The target is type III pantothenate kinase from Pseudomonadota, an enzyme that begins coenzyme A synthesis. Its site is an exposed strand flanked by helices and loops.

Target sequence: MTTLLIDAGNSRLKWASFSKGQRSPQQAWPYGEHLPQTGVLLHLQTLLAQQSVERIILVHVLGAAFTEALEAFCAQQAVGLSVVQAQAGVYGLELAYPNPAQFGADRFVGLLAVRKLLGSQAAILIDCGTAVTVDALQADGKHLGGVILPGLQLLSDALIHRTQAAHMSATPFEQAKVFNNNTLQSMGSGCLLSLVGALEGIGTRMQEQMTEPAQILLCGGDTELLTNHLRLAHLAYPEALMEGLVYVAEQEACKL

Starting 64-residue minibinder: EVIEASDETLERILEFARQNRDLVSVYPDPRSRKFRIRLPKGSTPAQIEEFRALVRRLKEELER

This is the structural model for those sequences.
Amino acid sequence: MTTLLIDAGNSRLKWASFSKGQRSPQQAWPYGEHLPQTGVLLHLQTLLAQQSVERIILVHVLGAAFTEALEAFCAQQAVGLSVVQAQAGVYGLELAYPNPAQFGADRFVGLLAVRKLLGSQAAILIDCGTAVTVDALQADGKHLGGVILPGLQLLSDALIHRTQAAHMSATPFEQAKVFNNNTLQSMGSGCLLSLVGALEGIGTRMQEQMTEPAQILLCGGDTELLTNHLRLAHLAYPEALMEGLVYVAEQEACKL
Amino acid sequence: EVIEASDETLERILEFARQNRDLVSVYPDPRSRKFRIRLPKGSTPAQIEEFRALVRRLKEELER
């Protein structure tokens, strides 16, 4: 029997299958022309048609009304659903946010990924998706909080809206350098290097205030791109949030 | 410098990353049992020599 692991973001649905203690490689399916809520449900219909799914463990950032839609959908399909929400005092974690409901569920799954992958090591988690989040977790499970930054595409979009290049090809990030000889290259380099510089400064400041050396964990869709430019040593694990969802699956199995 | 090496388990790769977290970046591939090791840009000559020695020992230990 298969558990479906879902990370439903603003731009794409990321998913993996988990069966017999093993997770499949992550897939990432864009919503295309659909609103994210519609795109998620269409992709779930496809996935449920392709395989025999016993339950879904899902994290999303698409609003509380969408959780109700997911519950109705899964009831119609006779598939179990667990929607992960940030909670204080579970999994050995103490969240920095006094109101856990205000902490993003995806950031919470990231902390679970730290515990799954790194055990009780202190960590600085950098999740590089549409937004970039940085969160610090001490070895004893105390989440110190963190920051949220715009991701590469959001930075690029802000610049493109101010120029007449809005209809042109994607901003080039991969060959970022400090000296450039055309506008598109200048914008792409500036976006990437400013993000990397910010992450280096934030990571250093966080480490200075932590009680022990932390493992920096870099994850998310832009991992492959940023790992080549980030000058802080780190563990690069793009699919880390799927490991956080595996952790949830493992904890639920222990209660049964 | 970027070195690709393989390992039998993700746990060994993660432990390697922990032991060397101040020197190298590690990028595991959980399906292929391969991982990439990189010395971050701006490393000193001493760190480069330390990295080279580490890579040599690692290749001997992991490619049995």

All structures and binding changes here are computed predictions, with no measurement to confirm them. Residues numbered above 64 are the target's, and lower numbers are the binder's unless marked otherwise.

At the start, the binder's second strand pairs with the target's strand through backbone hydrogen bonds from V26 to H234 and A236. Its first helix rests L10 on Y237, and L14 on L117 and L235.

## Variant 1

Q: How is binding affected by P28V+P30L+S32R?

A: Positively, the prediction says. Proline has no backbone NH, whereas V28 bonds to the backbone of A236, which plausibly extends the strand pairing. L30 lies against Y237 as P30 did, and R32 forms a salt bridge with E224 where serine had no lasting contact. No replacement can be credited alone, and all three are carried forward.

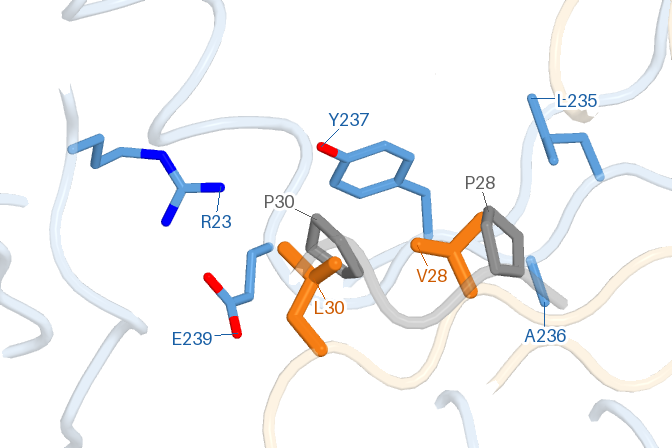
P28V+P30L near target L235, A236 and Y237, with old side chains gray, new ones orange and target residues blue. Each close-up shows one of several predicted models, with close polar atoms joined by dashes; the description keeps to bonds found in a majority of the models.

## Variant 2

Q: Does A17F+V26N+V28Y gain affinity?

A: No, predicted affinity drops sharply, and no reliable complex emerges. V26 and V28 pair with the target strand while resting on L235 and Y237. Polar asparagine may suit that strand poorly, and the aromatic rings may crowd the interface. Variant 1 remains the best design so far.

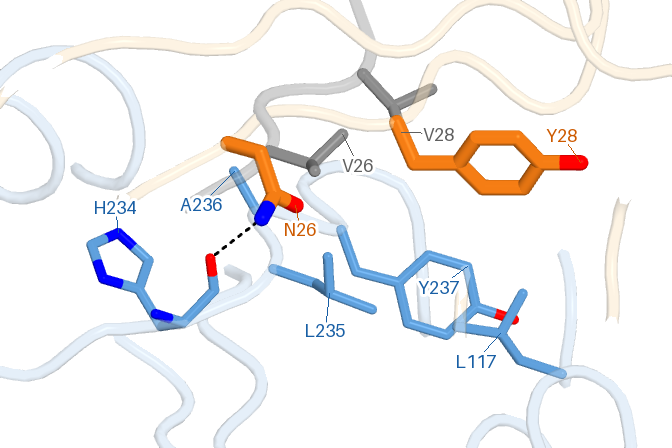
V26N+V28Y beside target H234, L235, A236 and Y237.

## Variant 3

Q: Should I prioritize E1M+L10E+R21H when choosing binders to make?

A: Yes, predicted binding rises. On the first helix, L10 had only grazed Y237, while E10 hydrogen-bonds to it. In the following loop, H21 gives up arginine's contact with Q121, keeps Q215, and adds P213 and a hydrogen bond to the A214 backbone. The backbone of A17 also bonds to Q215. These contacts likely matter more than M1, which stays clear of the target. This becomes the best design so far.

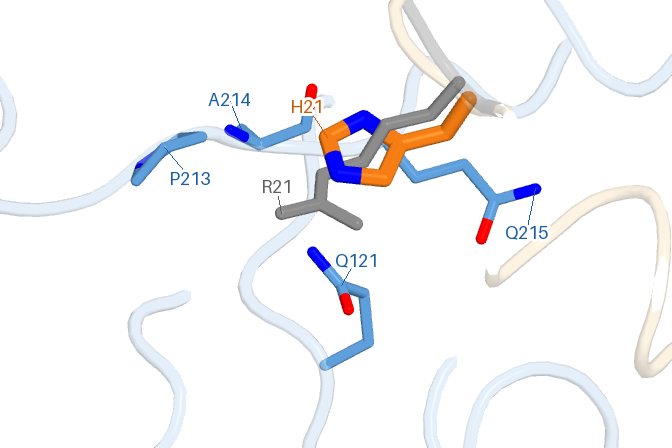
R21H among target Q121, P213, A214 and Q215.

## Variant 4

Q: What does A17Q+L23V+R38L do to binding?

A: Modelled binding suffers badly, leaving no trustworthy pose. L23 and R38 only brushed the target, while helix residue A17 sat close enough for its backbone to bond to Q215. Glutamine may not fit there, though its effect is not isolated. Variant 3 stays.

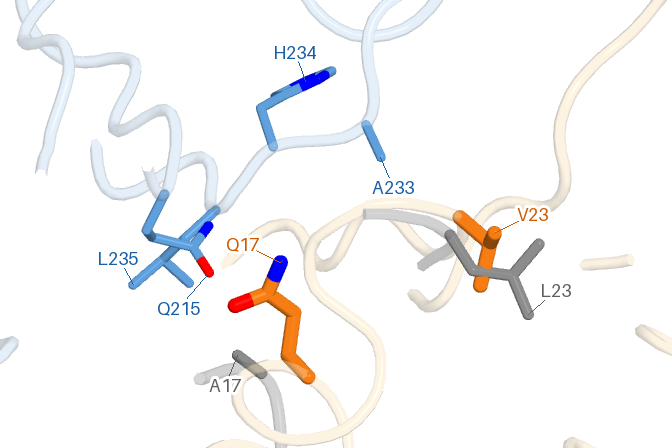
A17Q+L23V near target Q215, A233 and L235.

## Variant 5

Q: Is H21F+S25N+R31K a gain-of-affinity combination?

A: No, computed affinity is far lower, and the binder cannot be placed with confidence. H21, S25 and R31 had hydrogen-bonded to target A214, H234 and Q26, respectively. Phenylalanine lacks the ring nitrogens that let histidine make such a bond, which is one possible cause. Variant 3 is kept.

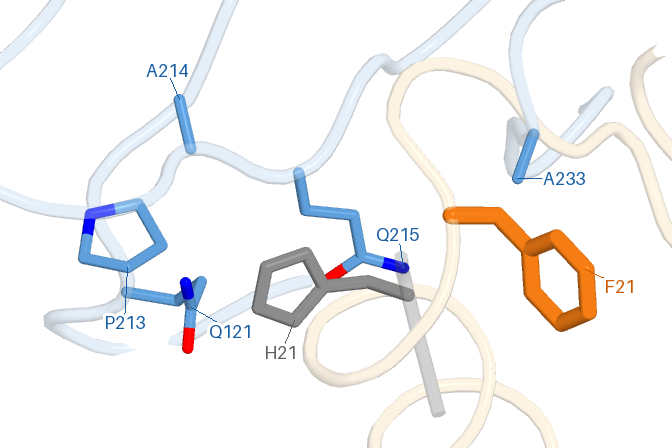
H21F laid onto the earlier design's pose, near target P213, A214 and Q215.

## Variant 6

Q: Does R31K+I48E+R52K deserve priority?

A: Yes, binding is expected to rise, although the contacts don't explain why. K31 loses arginine's hydrogen bond to the backbone of target Q26, and positions 48 and 52, on the second helix, make no lasting target contact before or after. This is now the best design so far.

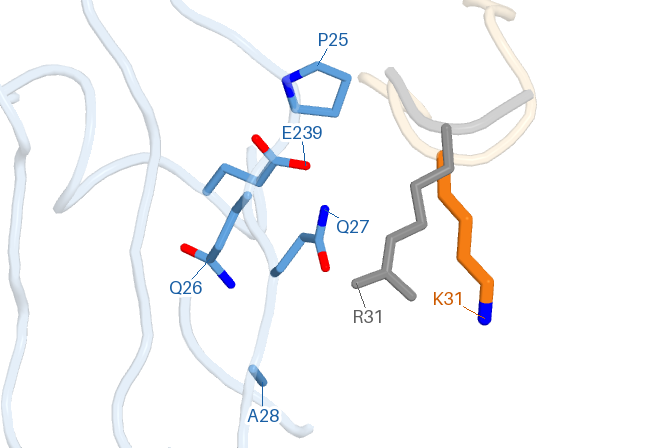
R31K near target P25, Q26 and E239.

## Variant 7

Q: How does binding respond to V26Y+R38Q+K41Y?

A: Very poorly in the prediction, with no dependable bound structure. V26 sat against L235 within the strand pairing, where tyrosine may be too bulky. The shorter Q38 might also miss arginine's hydrogen bond to the T227 backbone, while K41 had little contact to lose. Variant 6 stays.

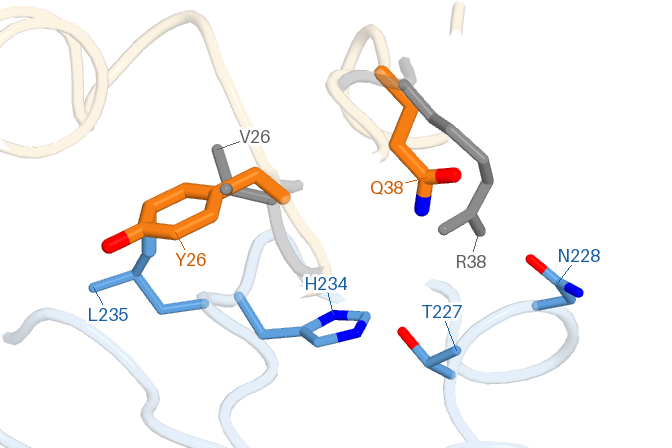
V26Y+R38Q near target T227, N228, H234 and L235.

## Variant 8

Q: Does L30S+P40A+K41I raise affinity?

A: No, predicted affinity is about the same. Among these loop positions, S30 only skims Y237 and E239, where leucine packed, and A40 keeps A233 but loses R231. The R32 salt bridge also goes. I41 settles against H229 and R231, perhaps offsetting the losses. Variant 6 is kept.

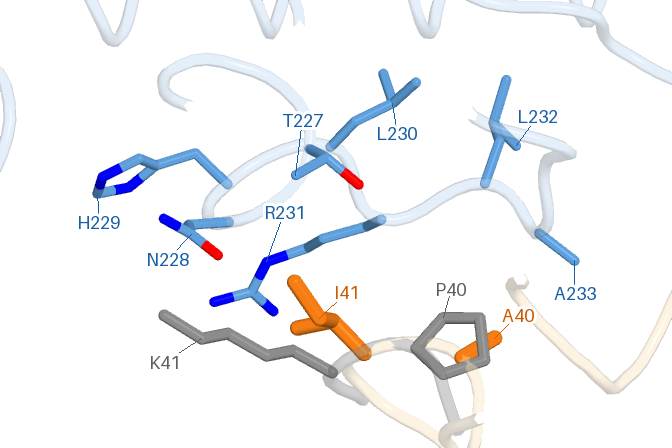
P40A+K41I beside target H229, R231 and A233.

## Variant 9

Q: Should I favor L30H+K34E+P40M?

A: There is no particular reason to, as computed binding hardly moves. H30 covers Y237 and E239 as leucine did, M40 keeps A233 but not R231, and position 34, on the third strand, stays off the target. R36 gains a salt bridge with E224 without evident net benefit. Variant 6 stays.

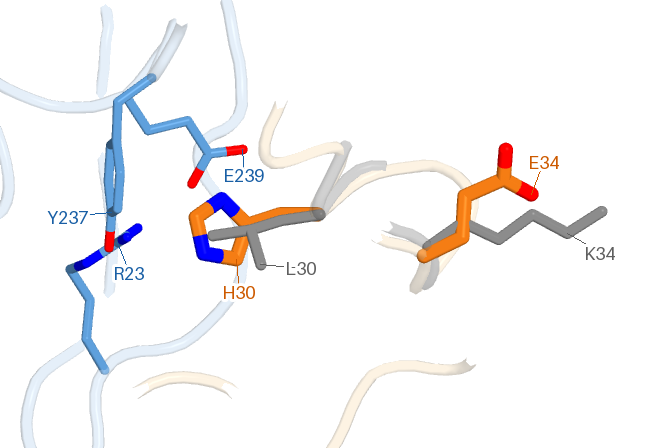
L30H+K34E with target R23, Y237 and E239.

## Variant 10

Q: How is binding affected by S25R+V26P+R32M?

A: Very negatively in the model, which finds no convincing complex. Proline removes the backbone NH at position 26, probably breaking the strand pairing. Arginine may also disrupt the hydrogen bonds S25 made to H234, and neutral methionine cannot keep the salt bridge with E224. Variant 6 is retained.

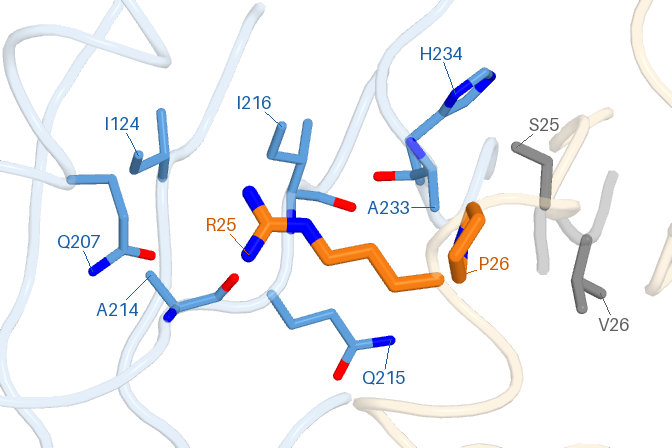
S25R+V26P laid onto the earlier design's pose, near target Q215, A233 and H234.

## Variant 11

Q: Is L23K+S25N a gain-of-affinity pair?

A: Yes, predicted affinity improves. Strand residue N25 keeps serine's hydrogen bonds to H234, and K23 just brushes A233, as leucine did. Elsewhere K41 closes onto H229 and R231 while P40 leaves R231, so the contacts offer no clear cause. This becomes the best design so far. With S25N and R31K both tolerated, H21F looks the likeliest problem in variant 5.

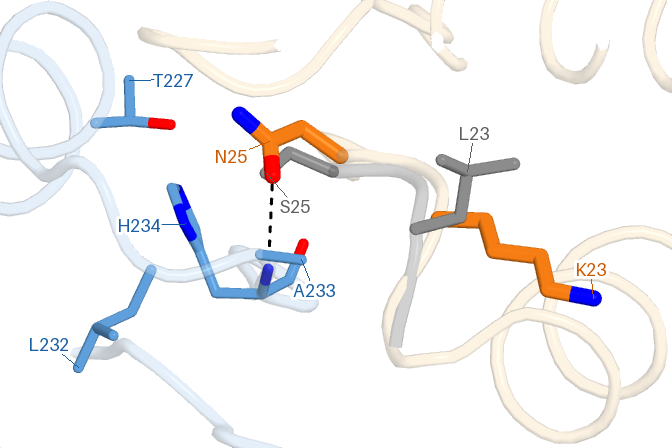
L23K+S25N near target A233 and H234.

## Variant 12

Q: Is D7E+E10Y+N25S worth prioritizing?

A: Not especially, since expected binding is essentially unchanged. On the first helix, E7 keeps aspartate's hydrogen bond to target Q22, and Y10 still bonds to Y237 while also leaning on it. S25 holds the H234 backbone but loses the bond to its side chain. The main contacts seem preserved, and variant 11 stays.

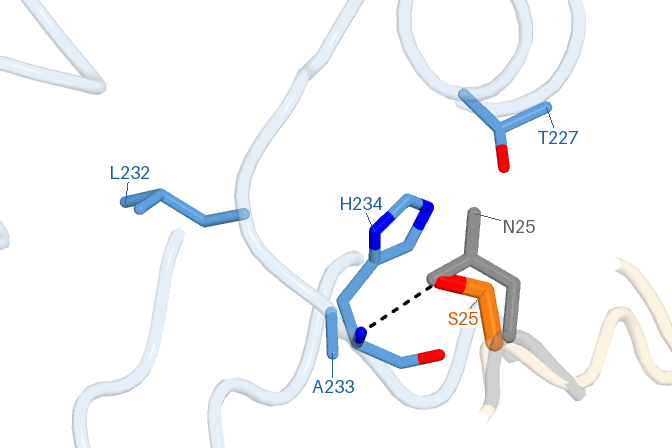
N25S beside target A233 and H234.

## Variant 13

Q: What happens to binding with L30I+K41D?

A: It is predicted to weaken. I30 retains leucine's contacts with Y237 and E239 and adds target P25. D41 keeps R231 but loses H229, so a short acidic side chain may suit this loop poorly, though the two replacements are not separated. Variant 11 is kept.

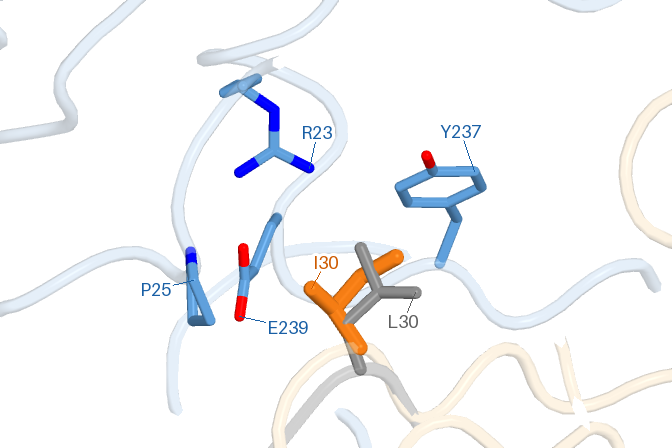
L30I among target R23, P25, Y237 and E239.

## Variant 14

Q: Does A17L+D22S+R32N improve affinity?

A: No, modelled affinity falls steeply. L17 loses alanine's backbone bond to Q215 and meets L235, while L14 comes away from L235 and Y237, suggesting that the extra bulk shifts the helix. N32 also forfeits the salt bridge with E224, while position 22 remains peripheral. Variant 11 stays.

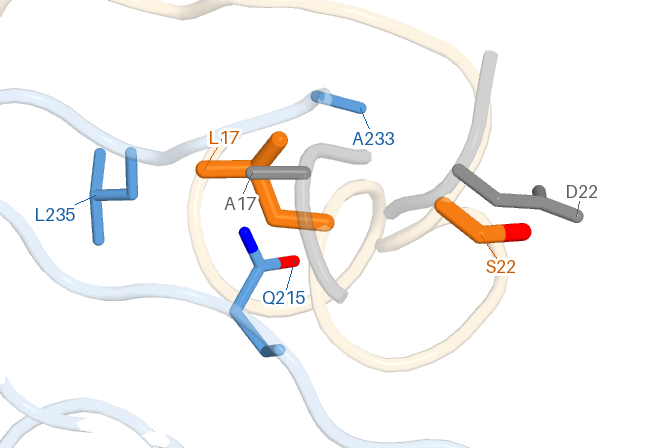
A17L+D22S near target Q215, A233 and L235.

## Variant 15

Q: Should I prioritize E10V+V28M+L30G?

A: No, predicted binding is far weaker. V10 cannot hydrogen-bond to Y237, and G30 has no side chain to cover it, although M28 preserves valine's contacts. L14 also leaves Y237, and A17 loses Q215. Uncovering Y237 plausibly outweighs the new bonds from Y27 and R36 to E224. Variant 11 is retained.

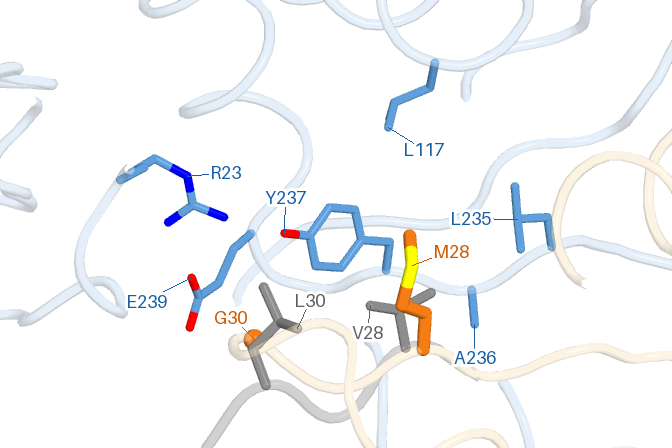
V28M+L30G near target A236, Y237 and E239.

## Variant 16

Q: How does E10L+A17D+V28I affect binding?

A: Negatively, as computed. I28 maintains the strand pairing and adds contact with L235, but L10 loses the hydrogen bond to Y237. D17 bonds to Q215 and touches L235, while L14 leaves L235 and Y237 and H21 leaves P213. A larger residue at 17 may again displace the helix. These replacements are dropped.

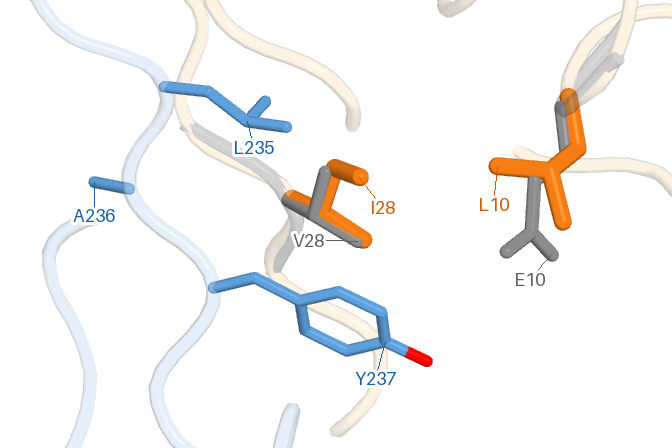
E10L+V28I beside target L235, A236 and Y237.

## The resulting design

Variant 11 is the best overall, with a confidently modelled interface and far better predicted binding than the start. It carries E1M+L10E+R21H+L23K+S25N+P28V+P30L+R31K+S32R+I48E+R52K.

Final sequence: MVIEASDETEERILEFARQNHDKVNVYVDLKRRKFRIRLPKGSTPAQEEEFKALVRRLKEELER

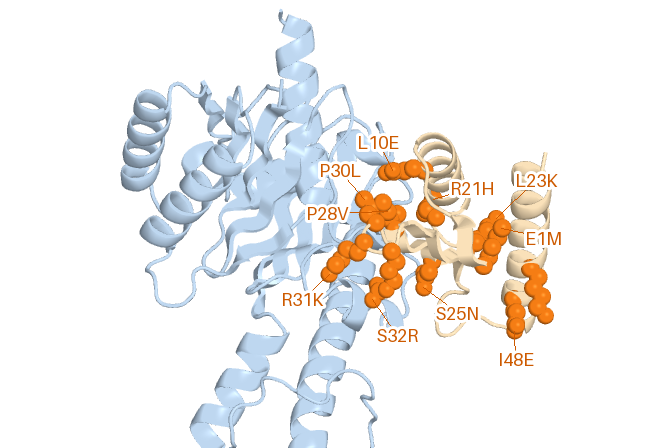
The final complex, with the target pale blue, the binder pale orange and side chains that differ from the start as orange spheres.

## What this target wants

The predictions favor a binder strand paired with target H234 and A236. Valines at 26 and 28 supply backbone hydrogen bonds and compact hydrophobic packing, asparagine or serine at 25 bonds to H234, and Y27 lies across T223, E224, T227 and P238.

Around that strand, they favor enclosing Y237 with L14, a hydrogen-bonding glutamate or tyrosine at 10, and a side chain such as leucine or histidine at 30. Small A17 and polar H21 engage Q215 and its neighbors, R32 pairs with acidic E224, and a side chain such as lysine at 41 reaches H229 and R231.

They disfavor asparagine, tyrosine or proline at 26, anything larger than alanine at 17, phenylalanine at 21, and stripping several contacts from Y237 at once. Each of these warnings is inferred from replacements made in combination.